# Editing a minibinder against a Jiangella VOC domain protein

The target, a VOC domain-containing protein from Jiangella: MPGSPAKLNASMLPSPPRIGRAVGFRHGPTQAPGTDRRRTPPAQPPGHRPGRGVRSAWGVMVMLTDYPVYATIATGDLERARAFYEGTLGFSPEMEDAAGGIMYRSGATRFLLYPSEFAGGPPQTVATWVVDDADAAVDELTGKGVTFEQYDLPGLKTDERGIAELGPFRGAWFKDPDGNILNVGTGPAS

The starting 66-residue binder: SEDDKKASELLAEAIQLLKEGNVKDFKKIHEIFVEYVKKAPSEFAFFLVKQLQNEIKGNFIVKGLQ

Computed backbone of the complex, before any changes:
Amino acid sequence: MPGSPAKLNASMLPSPPRIGRAVGFRHGPTQAPGTDRRRTPPAQPPGHRPGRGVRSAWGVMVMLTDYPVYATIATGDLERARAFYEGTLGFSPEMEDAAGGIMYRSGATRFLLYPSEFAGGPPQTVATWVVDDADAAVDELTGKGVTFEQYDLPGLKTDERGIAELGPFRGAWFKDPDGNILNVGTGPAS
Amino acid sequence: SEDDKKASELLAEAIQLLKEGNVKDFKKIHEIFVEYVKKAPSEFAFFLVKQLQNEIKGNFIVKGLQ
Repeated sequence: MPGSPAKLNASMLPSPPRIGRAVGFRHGPTQAPGTDRRRTPPAQPPGHRPGRGVRSAWGVMVMLTDYPVYATIATGDLERARAFYEGTLGFSPEMEDAAGGIMYRSGATRFLLYPSEFAGGPPQTVATWVVDDADAAVDELTGKGVTFEQYDLPGLKTDERGIAELGPFRGAWFKDPDGNILNVGTGPAS
Repeated sequence: SEDDKKASELLAEAIQLLKEGNVKDFKKIHEIFVEYVKKAPSEFAFFLVKQLQNEIKGNFIVKGLQ
């Protein structure tokens, strides 16, 4: 018998990835919510008011389109994958970890290629949006109908909102319609 | 950095312990890994965390460890 509870519940299924933006990375094309607005949102007017800074109520939203996404790509054959990413695509390793993971720079962002026997499917998180405020991002996405995964595993435990912490990194996992695991959370820059 | 290097080594040890099914020692190594990541939350450390979280999910959900 596997050592887990025989059934996976929703908290053990692949979860949405985390978001974040490291200090060494460029911010997305737009700053965190409120950067282009005053700190205090004006009273909410019907029909949105033009040109007066009245947009601050709507400017509190976290928009993932404003933040960089960092890919995490698993491979079952590291030598073959390196020939492709380095030889064919032209990437150069920036850092390599002791478990065979390789961090590459791609423009203003970075991605990880790493060996894993679980390559090719869930529960592997494939992308993380790095935001300044993970809690606000989770609230916004929940309000838009995203269901965040729940985990209760050694080294990975989420709260009731689906948020897990490891050191300064806070984040939560969700699925796209095809079951790809995505993450939203803070990164080195938070 | 030295903290990044140590965190990298702890990651490899943690992953090996998961492969062996040694959850007790994995938990100990994981705690130490977290302390090093807290000290130096670099971009590299961020990816070490993502790699480890994926291996945790794989071992406990897909392989049914424990």

The site is a set of target strands bearing Y70, M103, L112 and Y114, bordered by loops around F118, P154 and P168. The binder has three helices, and helix 3 lies across the strands. All structures and binding outcomes here are computed, and none are measured. Each candidate is compared with the reference, the best design so far.

## F46L, L48F and L65K

In helix 3, F46 rests against target Y70, V130, F169 and their neighbors, while L48 meets target D97. Loop residue L65 has no steady partner. The edits are predicted to diminish binding sharply, and no reliable pose emerges. Shrinking the well-surrounded F46 is a plausible cause, though it is not tested alone.

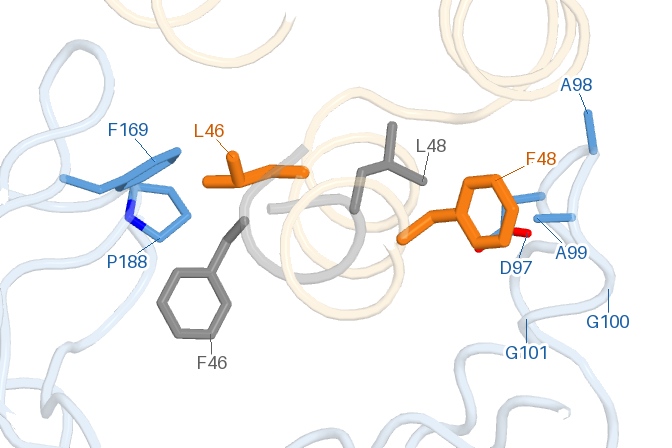
F46L and L48F overlaid on the earlier pose near target D97 and F169, with old side chains gray, new ones orange and target residues blue. Each close-up shows one of several predicted models, with close polar atoms joined by dashes; the text counts only contacts that most of the models share.

## E9W and V62Y

E9 in helix 1 grazes target A98, and V62 in helix 3 touches target F118 and P123. Predicted affinity rises, making this the reference. W9 still only grazes A98, while Y62 lies against F118 and target P122. Aromatic rings suit phenylalanine and proline surfaces, which may outweigh the loss of binder K57's contacts with P123.

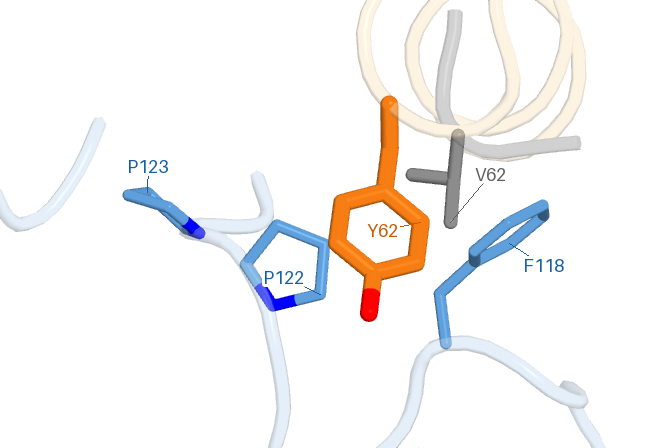
V62Y beside target F118, P122 and P123.

## H30F, K57I and N59H

H30 in helix 2 hydrogen-bonds to the target's G155 backbone. In helix 3, K57 bonds to target T125 and touches Y151 and L156, while N59 meets target F118. The result is a predicted gain, and all three edits carry forward. F30 contacts target G155 and L166, I57 retains Y151 and L156, and H59 retains F118. These largely nonpolar surroundings may reward hydrophobic contact more than the surrendered hydrogen bonds.

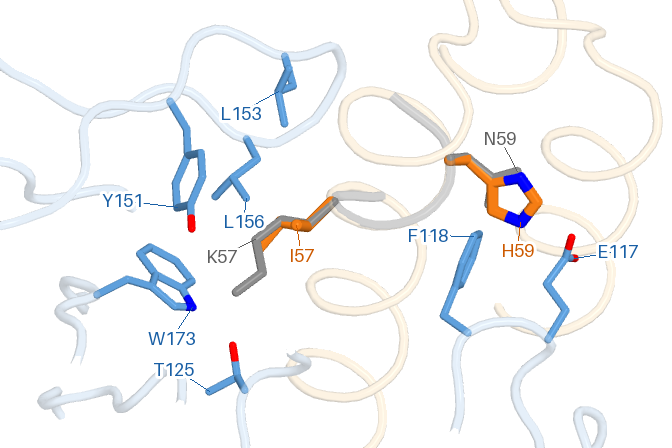
K57I and N59H near target F118, T125, Y151 and L156.

## F30S and K50Q

F30 covers target G155 and L166, and K50, midway along helix 3, hydrogen-bonds to target N183. This candidate is predicted to weaken binding. S30 holds no steady contact, Q50 bonds to target T128 instead, and binder F46 loses target Y70 and T128. Reduced nonpolar coverage is a likely cost.

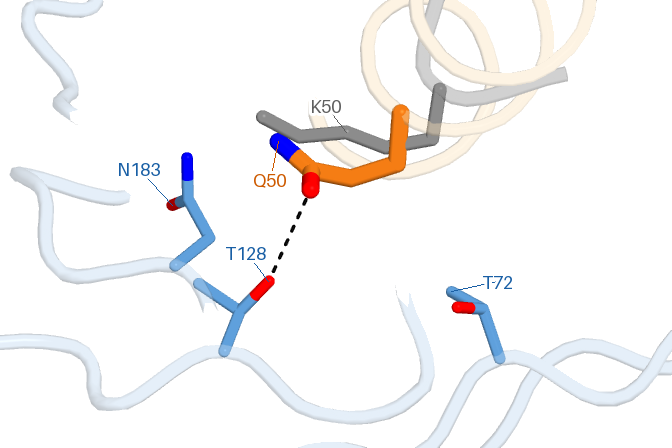
K50Q among target T72, T128 and N183.

## F46K and Q51E

F46 occupies the patch around target Y70 and V130, and Q51 in helix 3 leans on target L112 and Y114. Predicted affinity falls steeply. K46 retains only target F169, while E51 loses L112 and sits near the negative target D97. Both a charge in a hydrophobic patch and like-charge repulsion could contribute.

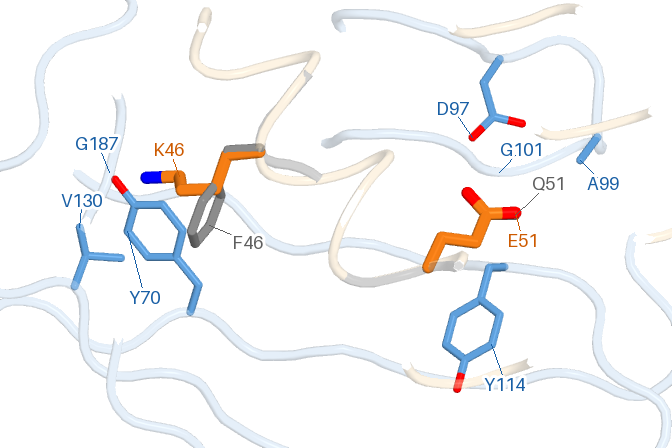
F46K and Q51E near target Y70, D97, Y114 and V130, with the old binder overlaid on the new pose.

## V49L and E55W

Both sit in helix 3. V49 touches target L166 and F169, while E55 bonds to target S116 and lies by E117 and F118. A large predicted loss follows. L49 keeps its partners, and W55 trades the S116 bond for one to the target's P115 backbone. Binder F33 and V34 lose target L166, so the added bulk may displace helix 2.

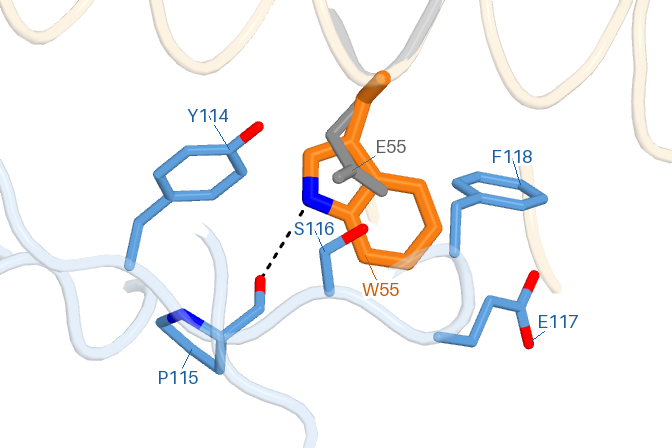
E55W along target P115, S116, E117 and F118.

## F26M and K27Q

These helix 2 neighbors both touch target P154. Predicted binding is essentially unchanged, so the reference stays. The pose shifts, but M26 and Q27 still reach P154, suggesting that this edge needs neither the ring nor the positive charge.

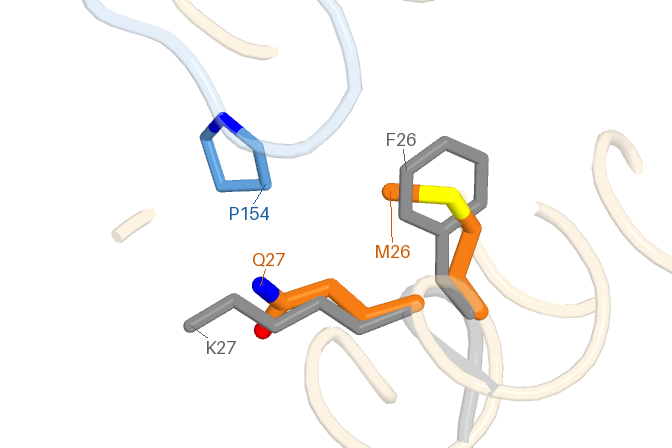
F26M and K27Q beside target P154, with the old binder overlaid on the new pose.

## F44E and I57Y

F44, early in helix 3, spans target M95, E96 and D97, and I57 meets target Y151 and L156. The pair is predicted to diminish binding. In a shifted pose, E44 keeps only M95, and Y57 exchanges L156 for target I181. Glutamate is probably a poor substitute for a broad ring along this acidic strand.

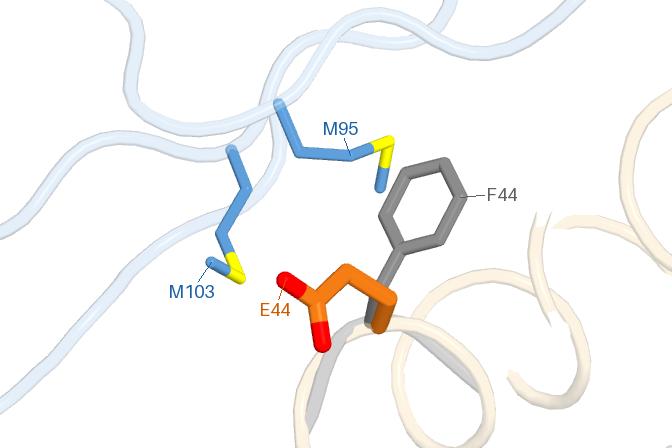
F44E near target M95 and M103, with the old binder overlaid on the new pose.

## E13I and F26V

E13 in helix 1 has no steady partner, while F26 touches target P154. These edits are predicted to boost binding, and both join the reference. I13 reaches target L13, and binder W9 adds target P16. V26 leaves the interface, but binder F30 moves from target L166 to P154. The gain may come from new hydrophobic contact with the target's N-terminal loop.

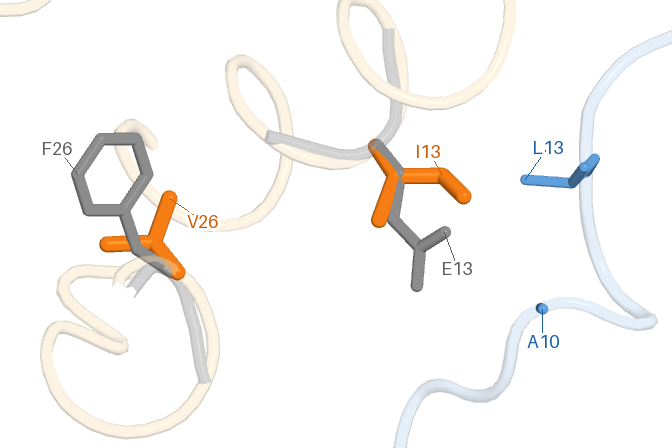
E13I and F26V, with target A10 and L13 drawn and the old binder overlaid on the new pose.

## I13M and Q51S

I13 touches target L13, and Q51 lies against target L112 and Y114. Predicted affinity drops sharply, with no dependable pose to inspect. Serine may be too short to fill glutamine's place over the strands, although I13M could share the blame.

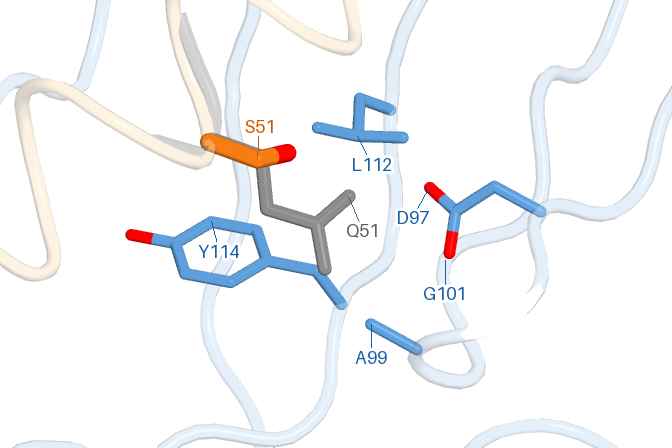
Q51S overlaid on the earlier pose near target D97, L112 and Y114.

## F30M and E43K

F30 covers target P154 and G155. E43, at the start of helix 3, forms a salt bridge with target R110 and touches P188. The outcome is a predicted loss. M30 only brushes its partners, and K43 remains beside R110 without the bridge. Losing the charge pair and the ring's flat surface probably both matter.

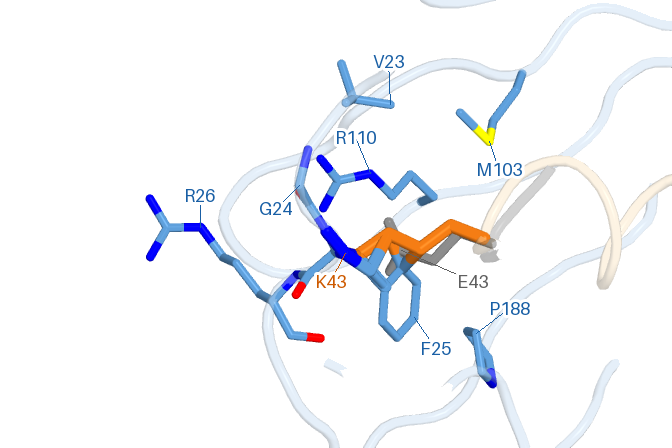
E43K near target F25, R110 and P188.

## A12P and E43L

A12 in helix 1 sits against target A98 and A99, while E43 pairs with target R110. Binding is predicted to weaken greatly. The pose shifts, with P12 keeping its partners and L43 adding target Y70 and M103. The salt bridge is gone again, but proline's tendency to break helices is another possible cause.

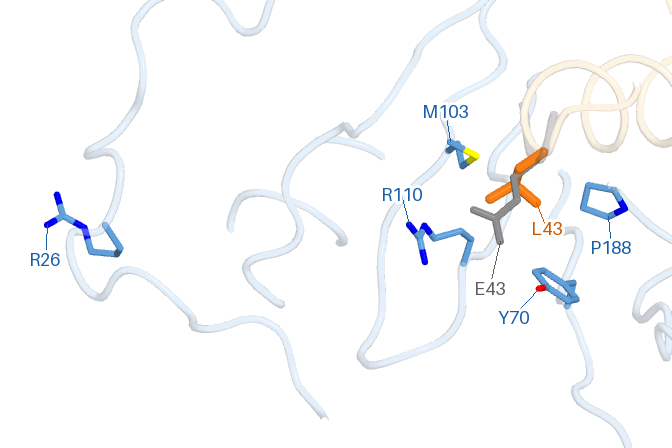
E43L among target Y70, M103, R110 and P188.

## F44L, L48I and F60H

Along helix 3, F44 spans target M95 to D97, L48 meets D97, and F60 covers target L153 and P154. Together the edits bring a large predicted loss. L44 keeps only M95, I48 scarcely reaches D97, and H60 swaps P154 for target Y151. Uncharged leucine loses the same contacts that glutamate did, suggesting that position 44 needs the ring's breadth.

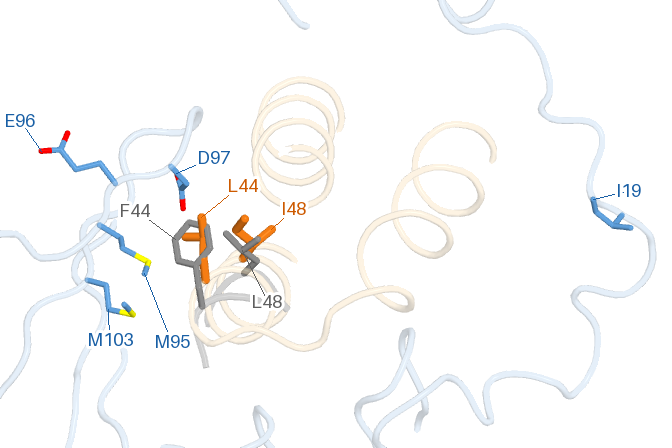
F44L and L48I near target M95, E96 and D97.

## G58V and Y62L

G58 in helix 3 grazes target F118. Y62 touches target F118, P122 and P123 and bonds to the P123 backbone. Predicted affinity falls a long way. L62 loses P123, V58 meets F118 and target Q124, and binder N54 loses contacts with Q124 and target T125. Valine may crowd this loop while leucine holds it less well.

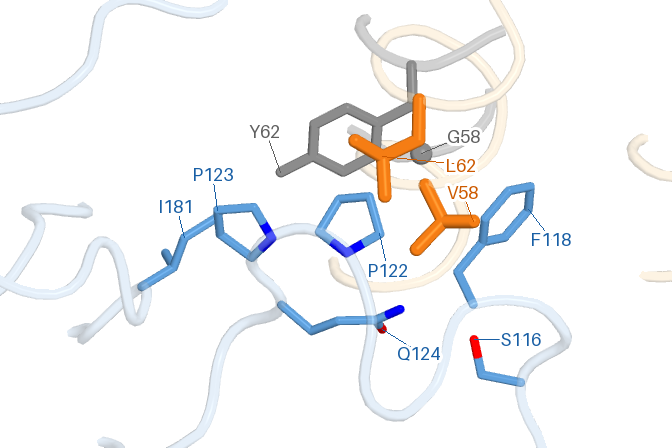
G58V and Y62L near target F118, P122, P123 and Q124.

## W9E, K38E and Y62V

W9 now lies against target P14, P16, P17 and A98. K38 in helix 2 touches target G167, and Y62 holds the target's F118 to P123 loop. This candidate is predicted to diminish binding markedly. E9 merely skims A98, V62 retains only F118, and E38 adds target P168. The two reversions support the value of aromatics against prolines, though K38E clouds the comparison.

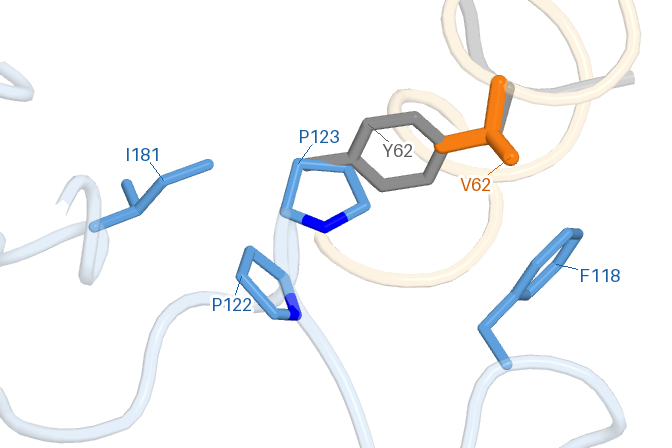
Y62V beside target F118, P122 and P123.

## E55A and F60Y

E55 bonds to target S116 despite the like charge of nearby E117, and F60 covers target L153 and P154. The predicted loss is large, and no trustworthy pose results. Alanine, like tryptophan earlier, gives up the S116 bond, and tyrosine, like histidine, adds polarity at position 60. Either could be responsible.

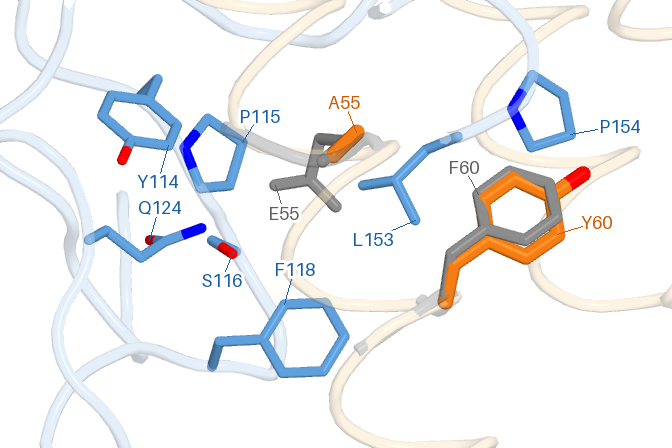
E55A and F60Y overlaid on the earlier pose near target S116, L153 and P154.

## The resulting design

The best design is the E13I and F26V candidate, which also carries E9W, H30F, K57I, N59H and V62Y. It is predicted to bind far more strongly than the start, with a confidently modelled interface.

Its sequence: SEDDKKASWLLAIAIQLLKEGNVKDVKKIFEIFVEYVKKAPSEFAFFLVKQLQNEIIGHFIYKGLQ

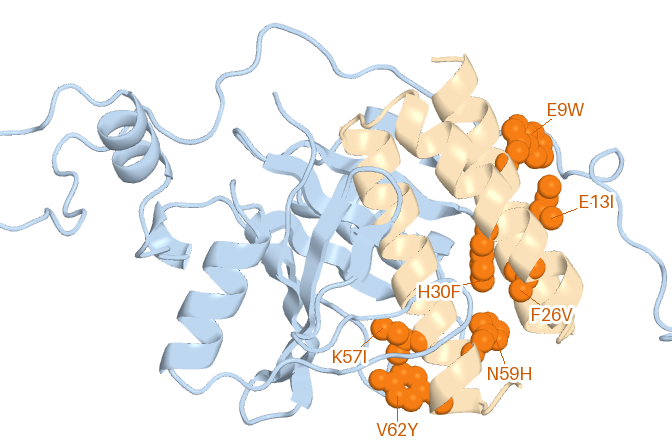
The final complex, with the target pale blue, the binder pale orange and side chains that differ from the start as orange spheres.

## What this target wants

The predictions favor an aromatic core on helix 3: binder F44 along target M95 to D97, F46 against target Y70 and V130, and the unedited F47 against target M103 and L112. Around it, they favor specific polar side chains: binder E43 paired with target R110, K50 bonded to target N183, Q51 over target Y114, and E55 bonded to target S116. Binder N54, also unedited, bonds to target Y114 and T125.

On the surrounding loops, the models prefer hydrophobic and aromatic residues. Binder W9 and I13 meet the target's N-terminal stretch, F30, I57 and F60 cover target Y151 to L156, and Y62 meets target P122 and P123. Binder positions 26 and 27 appear more tolerant.

Since every candidate combines edits, each preference is an inference. The predictions argue against shrinking or charging the core phenylalanines, removing the acid at binder position 43, placing acids near target D97, adding bulk at binder positions 49, 55 or 58, and putting proline inside helix 1.